The target, a cold shock domain-containing protein from Actinomycetota: MGPIGLGVVVGFDEHAGYGTLRDDAGHEIFFHCTAIVDGSRTIETGTRVAFNITPGRRGDDEAGAVTALG

The starting antibody Fv, with heavy (HC) and light (LC) variable domains: VH: EVQLQESGPSLVKPSQTLSLTCSVTGDSITRNGWSWIRKFPGNKLEYMGYISFNGDTYYHPSLKSRISITRDTSKNQYYLQLNSVTTEDTATYYCARNGFDYWGQGTSVTVSS VL: DIVLTQSPATLSVTPGDSVSLSCRASQSVDVVLHWYQQKSHESPRLLIKYANQLVSGIPSRFSGSGSGTDFTLSINSVETEDFGMYFCQQLLSNPYTFGGGTKLEIK

Predicted structure:
């Protein structure tokens, strides 16, 4: 596992405050809206992102430091 | 505010093991990744490796036979151990958070007989 | 390893000048390239992440551009506090690597 992954947001539920990205290897990874680094707590589907793998609340991996790349 | 501080000896003899501690405040070491970087005389920076949030490690290939990065989550500290040092390991050693947004002050280590 | 070549090695300028510092990668790093400033007796300070994203608290006279293999750090109207070393770093592929640095010094 590298410290920085690349992917694309494939789903985001603004009401529930979470989403899913797909990394370059095709793995889907959960992220909470608080992981979005710009502080907006929202992100459009299709946005290209950089991220880190972090521990989830129940021990599952999730994406942290989710950063839109433009 | 996240703060990192390196500690350890400033002078180590050749063939000995260099051991450094990074003390972290303002963040939990189990919620992020943590790196060691060194700066040689002449301003050359080298990424040495990291320990991830779950304790997995990555080491620079040139150091892999001599380096160990570990942590103590109860003390919120992580550690560098570099075995069999030579004068070529003389450098300023930095700890840094993944993303490299927070760095320690650096600690100067001289390897000399 | 991905080699980052920074040029020029030294850039001598008068405060108020605008400057551009180059970082070239031996293979594509996409946009996963950061810029750092390091002043004498200080640790590195992250200026720009992901090629062009200004870090909070960094003056707006700093900007970054580029993707792939060619990257530029620009300083519009250099101030006396800007003199020091500047490094680029790629974080796409392990081992992460730094450029050799550009020294920005007073003319």
């Amino acid at each position: 596992m590298g410290p920085i992954g690349l992917g694309v947001v494939v789903g985001f539920d603004e009401h529930a405050g979470y989403g899913t990205l797909r990394d370059d290897a095709g793995h889907e990874i959960f992220f909470h809206c608080t992981a979005i680094v710009d502080g907006s707590r929202t992100i459009e589907t299709g946005t290209r992102v950089a991220f880190n793998i972090t521990p989830g609340r129940r021990g599952d991996d999730e994406a942290g430091a989710v950063t839109a790349l433009g | 505010e996240v703060q990192l501080q390196e500690s350890g000896p400033s002078l180590v003899k050749p063939s000995q093991t260099l051991s450094l501690t990074c003390s972290v405040t303002g963040d939990s070491i189990t919620r992020n990744g943590w790196s060691w970087i060194r700066k040689f005389p002449g301003n050359k920076l080298e990424y040495m490796g990291y320990i991830s949030f779950n304790g997995d490690t990555y080491y620079h290939p040139s150091l892999k036979s001599r380096i160990s990065i570990t942590r103590d989550t109860s003390k919120n500290q992580y550690y560098l151990q570099l075995n069999s040092v030579t004068t070529e390991d003389t450098a300023t050693y930095y700890c840094a958070r993944n993303g490299f947004d927070y760095w320690g002050q650096g600690t100067s280590v001289t390897v000399s007989s | 390893d991905i080699v980052l070549t920074q040029s020029p090695a030294t850039l001598s300028v008068t405060p108020g000048d605008s400057v551009s510092l180059s970082c070239r990668a031996s293979q594509s790093v996409d946009v996963v390239l950061h810029w750092y400033q390091q002043k004498s007796h200080e640790s590195p300070r992250l200026l720009i992440k992901y090629a062009n994203q200004l870090v909070s608290g960094i003056p707006s006279r700093f900007s970054g551009s580029g993707s792939g293999t060619d990257f530029t750090l620009s300083i519009n109207s250099v101030e006396t506090e800007d003199f020091g070393m500047y490094f680029c770093q790629q974080l796409l592929s392990n081992p992460y690597t730094f450029g050799g640095g550009t020294k920005l010094e007073i003319k």

The site combined the target's N-terminal stretch, Met1 to Leu6, with strand residues between Arg48 and Asp61 and the C-terminal segment from Thr67 to Gly70. Residues labelled HC or LC belong to the antibody, numbered sequentially along each chain; unlabelled ones belong to the target. All structures and binding outcomes here were computed, and no measured affinity supports them.

At the start, HC Tyr50 hydrogen-bonded to the backbone of Met1 and shared Pro3 with HC Asn98 and LC Tyr96, while HC Phe53 lay against Ile53, Thr54 and Pro55. LC Tyr50 covered Ile4, Ala50, Thr67 and Leu69. Around it, LC Leu91 met Ile4, LC Val32 met Leu6 and LC Val31 met Leu69. LC Asp30 formed a salt bridge with Arg48, and LC Gln53 hydrogen-bonded to the backbone of Ala68. Each design was built on, and compared with, the best one so far, called the template.

With HC S52I, in CDR-H2, predicted affinity increased. Neither the serine nor the isoleucine made a steady contact with the target, so the contacts did not explain the gain. A larger, branched hydrophobic side chain may have helped to shape the loop next to HC Phe53. This design became the template.

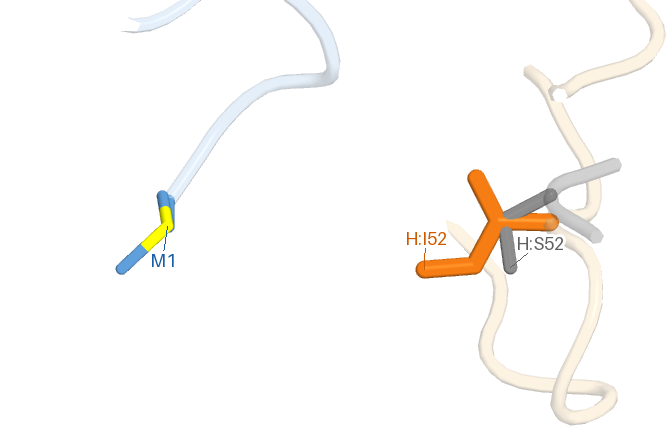
HC S52I near Met1, with the old side chain in gray, the new one in orange and target residues in blue. These views use one predicted model apiece and draw its polar contacts as dashes; some don't hold up in repeat predictions, and the text doesn't count them.

HC R31N, in CDR-H1, left predicted affinity essentially unchanged. The arginine had no lasting partner on the target, and the asparagine only grazed Met1; elsewhere, LC Asp30 came to rest against Leu6. The positive charge seemed to contribute little, and the template kept its arginine.

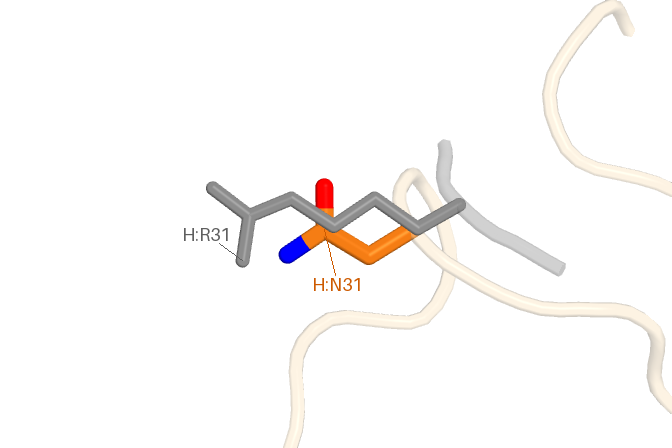
HC R31N, with no target residue close enough to be drawn.

LC Y96F, in CDR-L3, was predicted to destabilize the complex severely. The tyrosine had rested on Pro3, but with phenylalanine no reliable binding arrangement emerged. Only a hydroxyl had been removed, and it had no evident hydrogen bond to the target. It may have supported the antibody's own structure, since this position usually lies where the two variable domains meet.

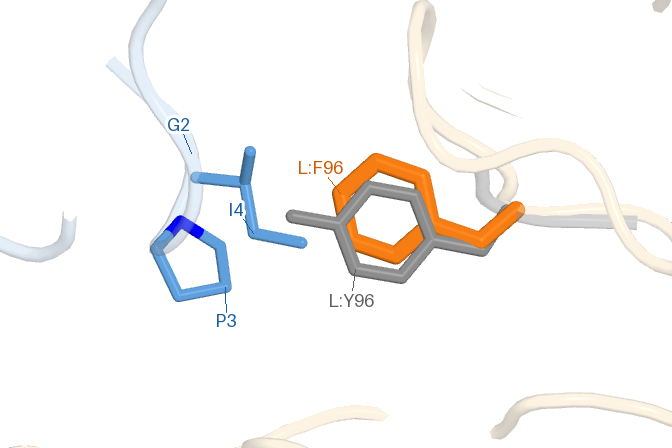
LC Y96F laid onto the template's pose, beside Gly2, Pro3 and Ile4.

The modelled interaction got stronger with HC G99N, in CDR-H3. Glycine had offered no steady contact, whereas asparagine packed against Met1. A small side chain probably filled unused space beside the target's N-terminus, and replacing glycine may also have made the loop less flexible. The edit joined HC S52I in the template.

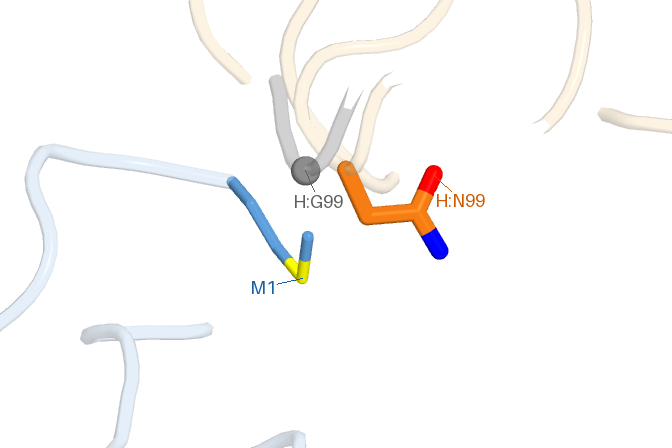
HC G99N beside Met1.

On this new template, HC R31N was predicted to be harmless but no help. Neither side chain engaged the target consistently, although HC Ile52 gained packing on Met1 and LC Leu92 on Leu6. Additional contacts evidently did not guarantee a better prediction, and the edit was not retained.

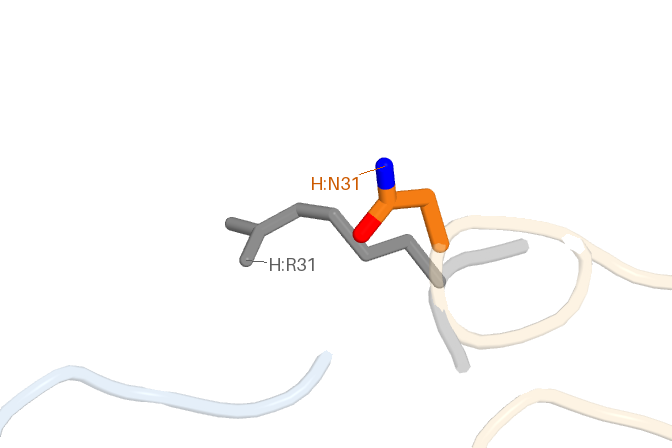
HC R31N on the updated template, with no target residue near enough to show.

Predicted affinity fell with HC N99I. The isoleucine packed on Ile4 instead of Met1, and HC Tyr50 and LC Tyr96 settled against Pro3. However, the template's backbone-to-backbone hydrogen bond between HC Asn32 and Met1 disappeared. The new hydrophobic contacts apparently did not compensate for a looser hold on the N-terminus, so HC Asn99 stayed.

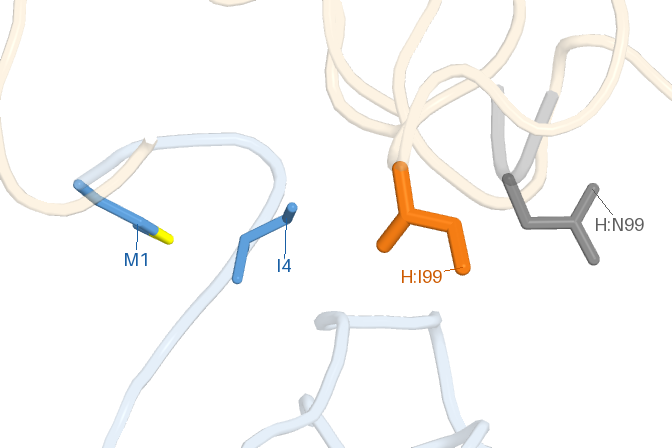
HC N99I with Met1 and Ile4.

HC Y50F, in CDR-H2, made no appreciable difference to the modelled interaction. In the template, this tyrosine only brushed Pro3 and no longer showed its original hydrogen bond to Met1. Phenylalanine packed on Gly2 and Pro3, and HC Tyr58 also reached Pro3. The hydroxyl therefore seemed dispensable in this setting, but removing it brought no advantage and the template stood.

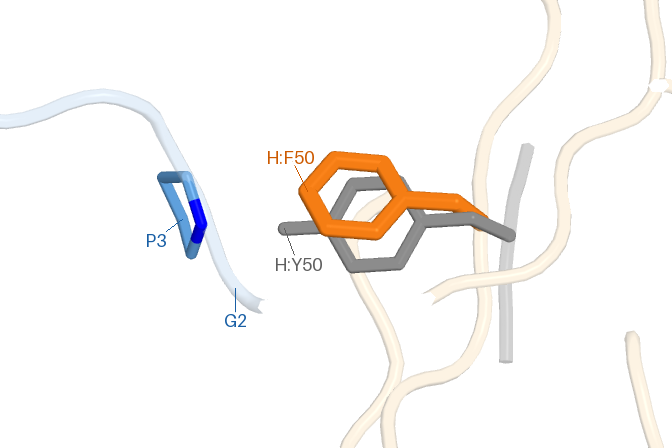
HC Y50F beside Gly2 and Pro3.

HC F53L, in CDR-H2, was predicted to be harmful. Leucine preserved the phenylalanine's contacts with Thr54 and Pro55 but no longer packed on Ile53. The hydrogen bond from HC Asn32 to Met1 was also lost, as was the packing of LC Tyr50 on Ile4. A broad aromatic face probably covered this strand better than a shorter aliphatic group, and may have steadied the rest of the interface.

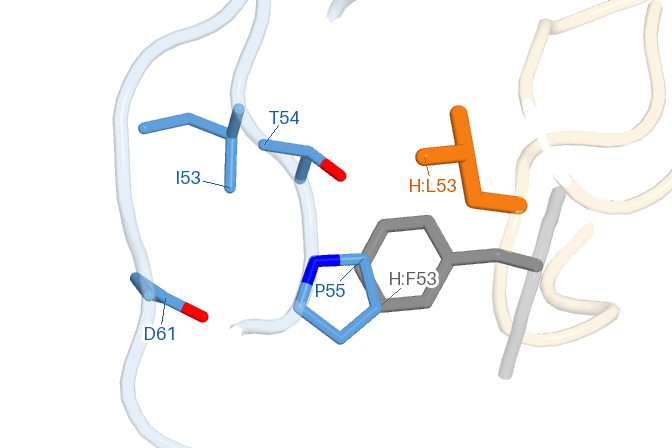
HC F53L with Ile53, Thr54, Pro55 and Asp61.

Predicted affinity decreased sharply with HC I52Y. The template's isoleucine lay only lightly against Met1 and Gly2. Tyrosine instead packed on Ile53 and hydrogen-bonded to its backbone, but the binding pose shifted, and Met1 lost both its hydrogen bond with HC Asn32 and its packing with HC Asn99. The ring seemed too large for the existing arrangement, making its new contacts at the expense of established ones.

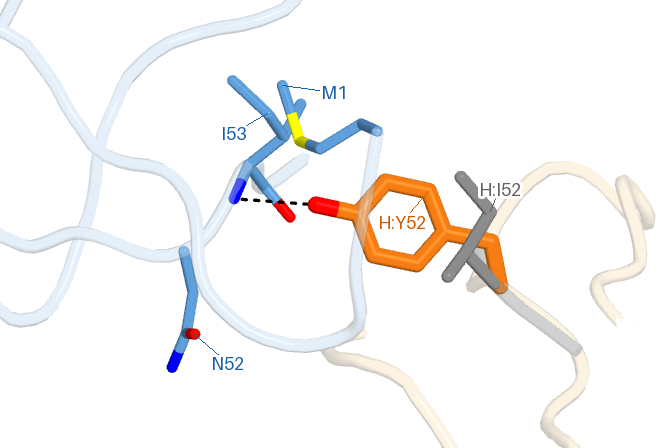
HC I52Y, with the template laid onto the new pose, near Met1, Asn52 and Ile53.

The modelled interaction got weaker with HC I52T. Threonine skimmed Met1 and Gly2 much as isoleucine had, yet the hydrogen bond between HC Asn32 and Met1 was lost. Both side chains branch at the beta carbon, so branching alone appeared insufficient. Together with the serine and tyrosine results, this suggested a preference for moderate nonpolar bulk, and HC Ile52 remained.

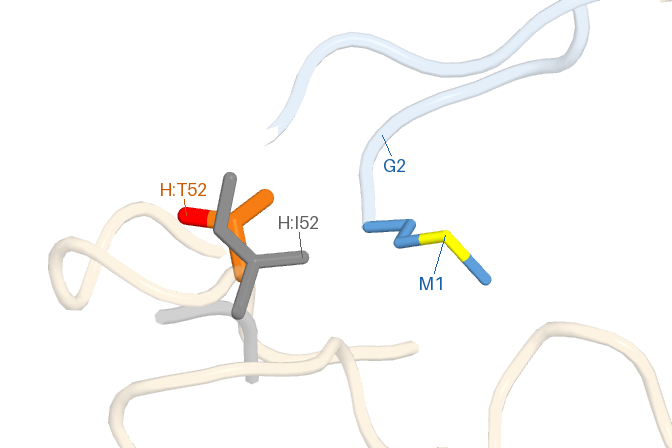
HC I52T near Met1 and Gly2.

LC L91F, in CDR-L3, was predicted to be very harmful. Leucine had packed on Ile4, whereas the phenylalanine design could not be placed on the target with confidence. Both residues are hydrophobic, which pointed to shape as the problem: a rigid ring may not have fitted the space that leucine occupied.

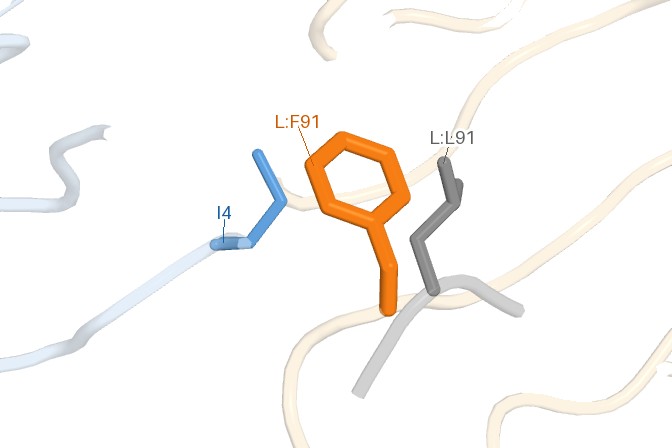
LC L91F beside Ile4.

With LC Y50R, in CDR-L2, predicted affinity fell steeply. The tyrosine had spanned Ile4, Ala50, Thr67 and Leu69, and without it the model found no dependable pose. This largely nonpolar patch suits a flat ring and offers no acidic partner, so a flexible, charged arginine was probably costly to bury there.

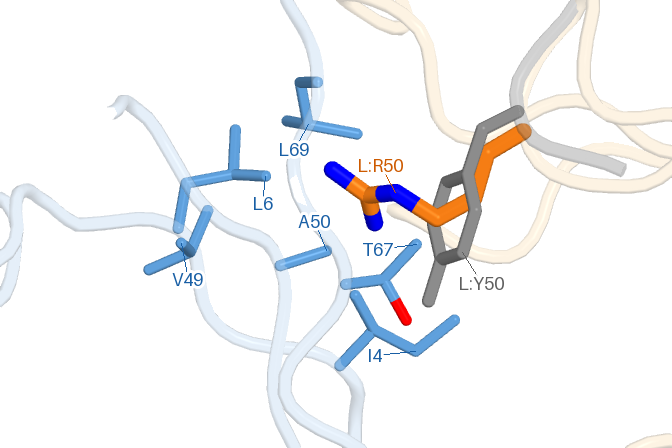
LC Y50R laid onto the template's pose, among Ile4, Leu6, Val49, Ala50, Thr67 and Leu69.

HC F53K was predicted to destabilize the complex. Lysine kept none of the phenylalanine's packing on Ile53, Thr54 and Pro55, and formed no steady salt bridge with nearby Asp61. Met1 lost its contacts with HC Asn32 and HC Asn99, and LC Tyr50 came away from Ile4. As with leucine, removing the ring appeared to loosen distant parts of the interface, and the template kept HC Phe53.

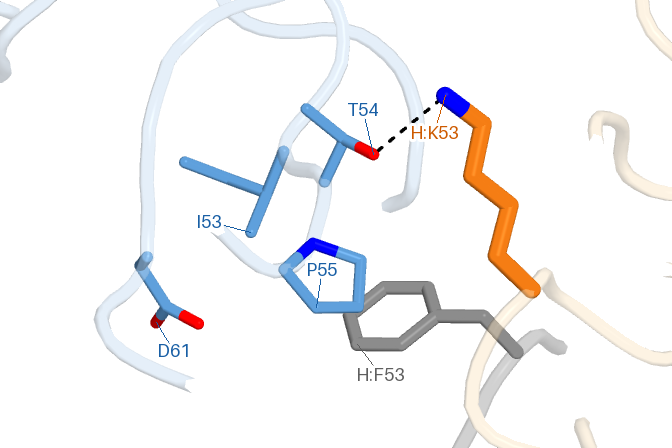
HC F53K with Ile53, Thr54, Pro55 and Asp61.

Predicted affinity rose with LC V31F, in CDR-L1. Valine had reached only Leu69; phenylalanine kept that contact and extended to Gly70, while LC Leu92 gained packing on Leu6. The target's C-terminal end apparently left room for a ring, which could cover more surface without displacing its neighbors. The template now carried this edit along with HC S52I/G99N.

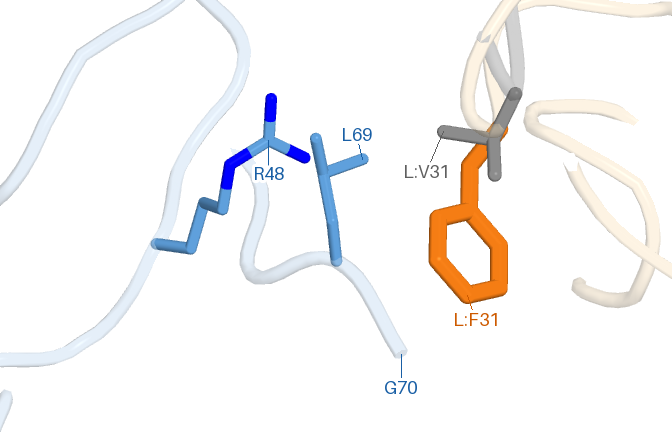
LC V31F with Arg48, Leu69 and Gly70.

The modelled interaction got much weaker with LC Y96T. In this template the tyrosine made only glancing contact with Pro3 and Ile4, and threonine had no steady contact at all. The pose moved, separating HC Ile52 from Gly2 and LC Phe31 from Leu69. Since neither a ring alone nor a hydroxyl on a short side chain could replace it, the whole tyrosine seemed necessary, perhaps as a structural support.

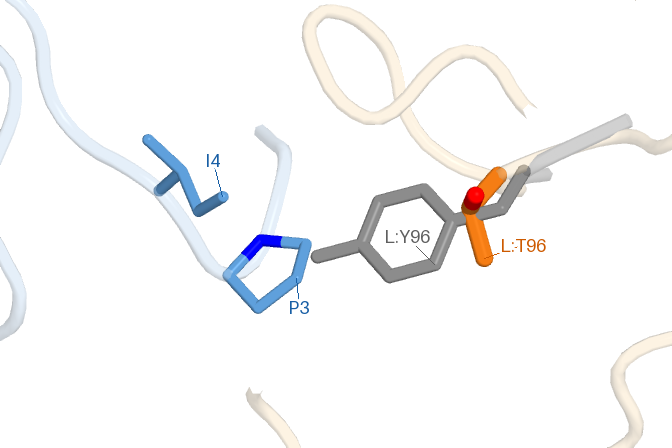
LC Y96T near Pro3 and Ile4.

HC N98I, in CDR-H3, caused a large decrease in predicted affinity. The asparagine had only just reached Met1, while the isoleucine, in a shifted pose, lightly touched Leu6 and Leu69. Such marginal contacts hardly accounted for the size of the loss. The asparagine may have maintained the conformation of this short loop, and it was kept.

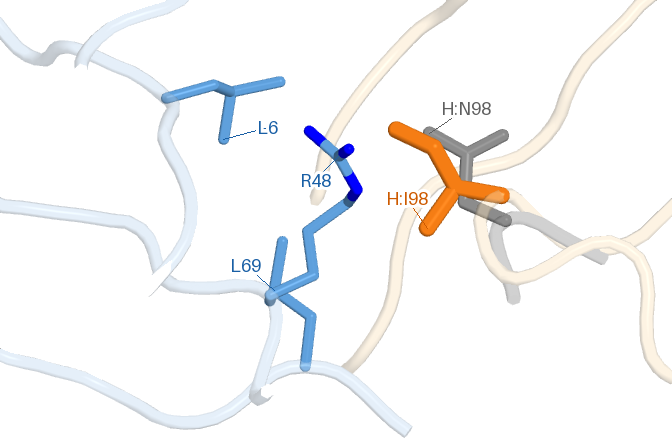
HC N98I, with the template laid onto the new pose, near Leu6, Arg48 and Leu69.

The best design overall combined HC S52I/G99N with LC V31F: VH: EVQLQESGPSLVKPSQTLSLTCSVTGDSITRNGWSWIRKFPGNKLEYMGYIIFNGDTYYHPSLKSRISITRDTSKNQYYLQLNSVTTEDTATYYCARNNFDYWGQGTSVTVSS VL: DIVLTQSPATLSVTPGDSVSLSCRASQSVDFVLHWYQQKSHESPRLLIKYANQLVSGIPSRFSGSGSGTDFTLSINSVETEDFGMYFCQQLLSNPYTFGGGTKLEIK

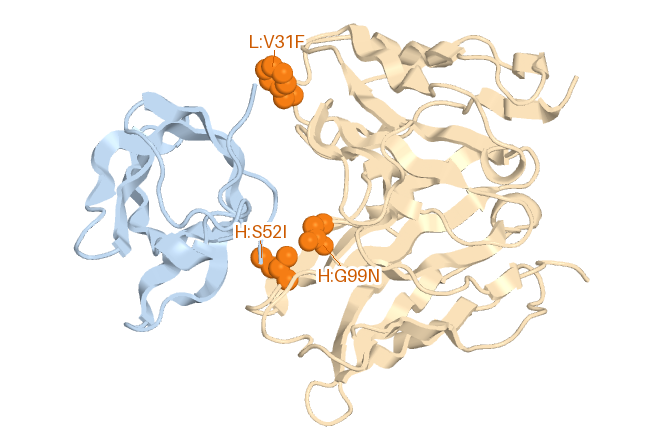
The whole final complex, with the target in pale blue, the antibody in pale orange and the side chains that differ from the start as orange spheres.

Its predicted binding was much stronger than that of the starting antibody, and its interface was modelled with moderate confidence. Met1 was held by backbone hydrogen bonds from HC Arg31 and HC Gly33 and by packing from HC Asn32 and HC Asn99, while HC Ile52 rested on Gly2.

For this target, the predictions favored a binder that enclosed the N-terminus and laid aromatic rings on the neighboring surfaces: LC Tyr50 across Ile4, Ala50, Thr67 and Leu69, HC Phe53 along Ile53 to Pro55, and LC Phe31 over Leu69 and Gly70. They preferred medium-sized aliphatic side chains at HC 52 and LC 91, asparagine at HC 98 and HC 99, and an intact tyrosine at LC 96. The polar links from LC Asp30 to Arg48 and from LC Gln53 to Ala68 persisted, though neither position was varied. HC 31 accepted asparagine and HC 50 phenylalanine, without benefit. The changes to avoid were positive charges in place of the rings at LC 50 and HC 53, leucine at HC 53, rings at HC 52 and LC 91, and isoleucine in place of the CDR-H3 asparagines. New contacts were generally not favored when they came with a shifted pose or a looser hold on Met1.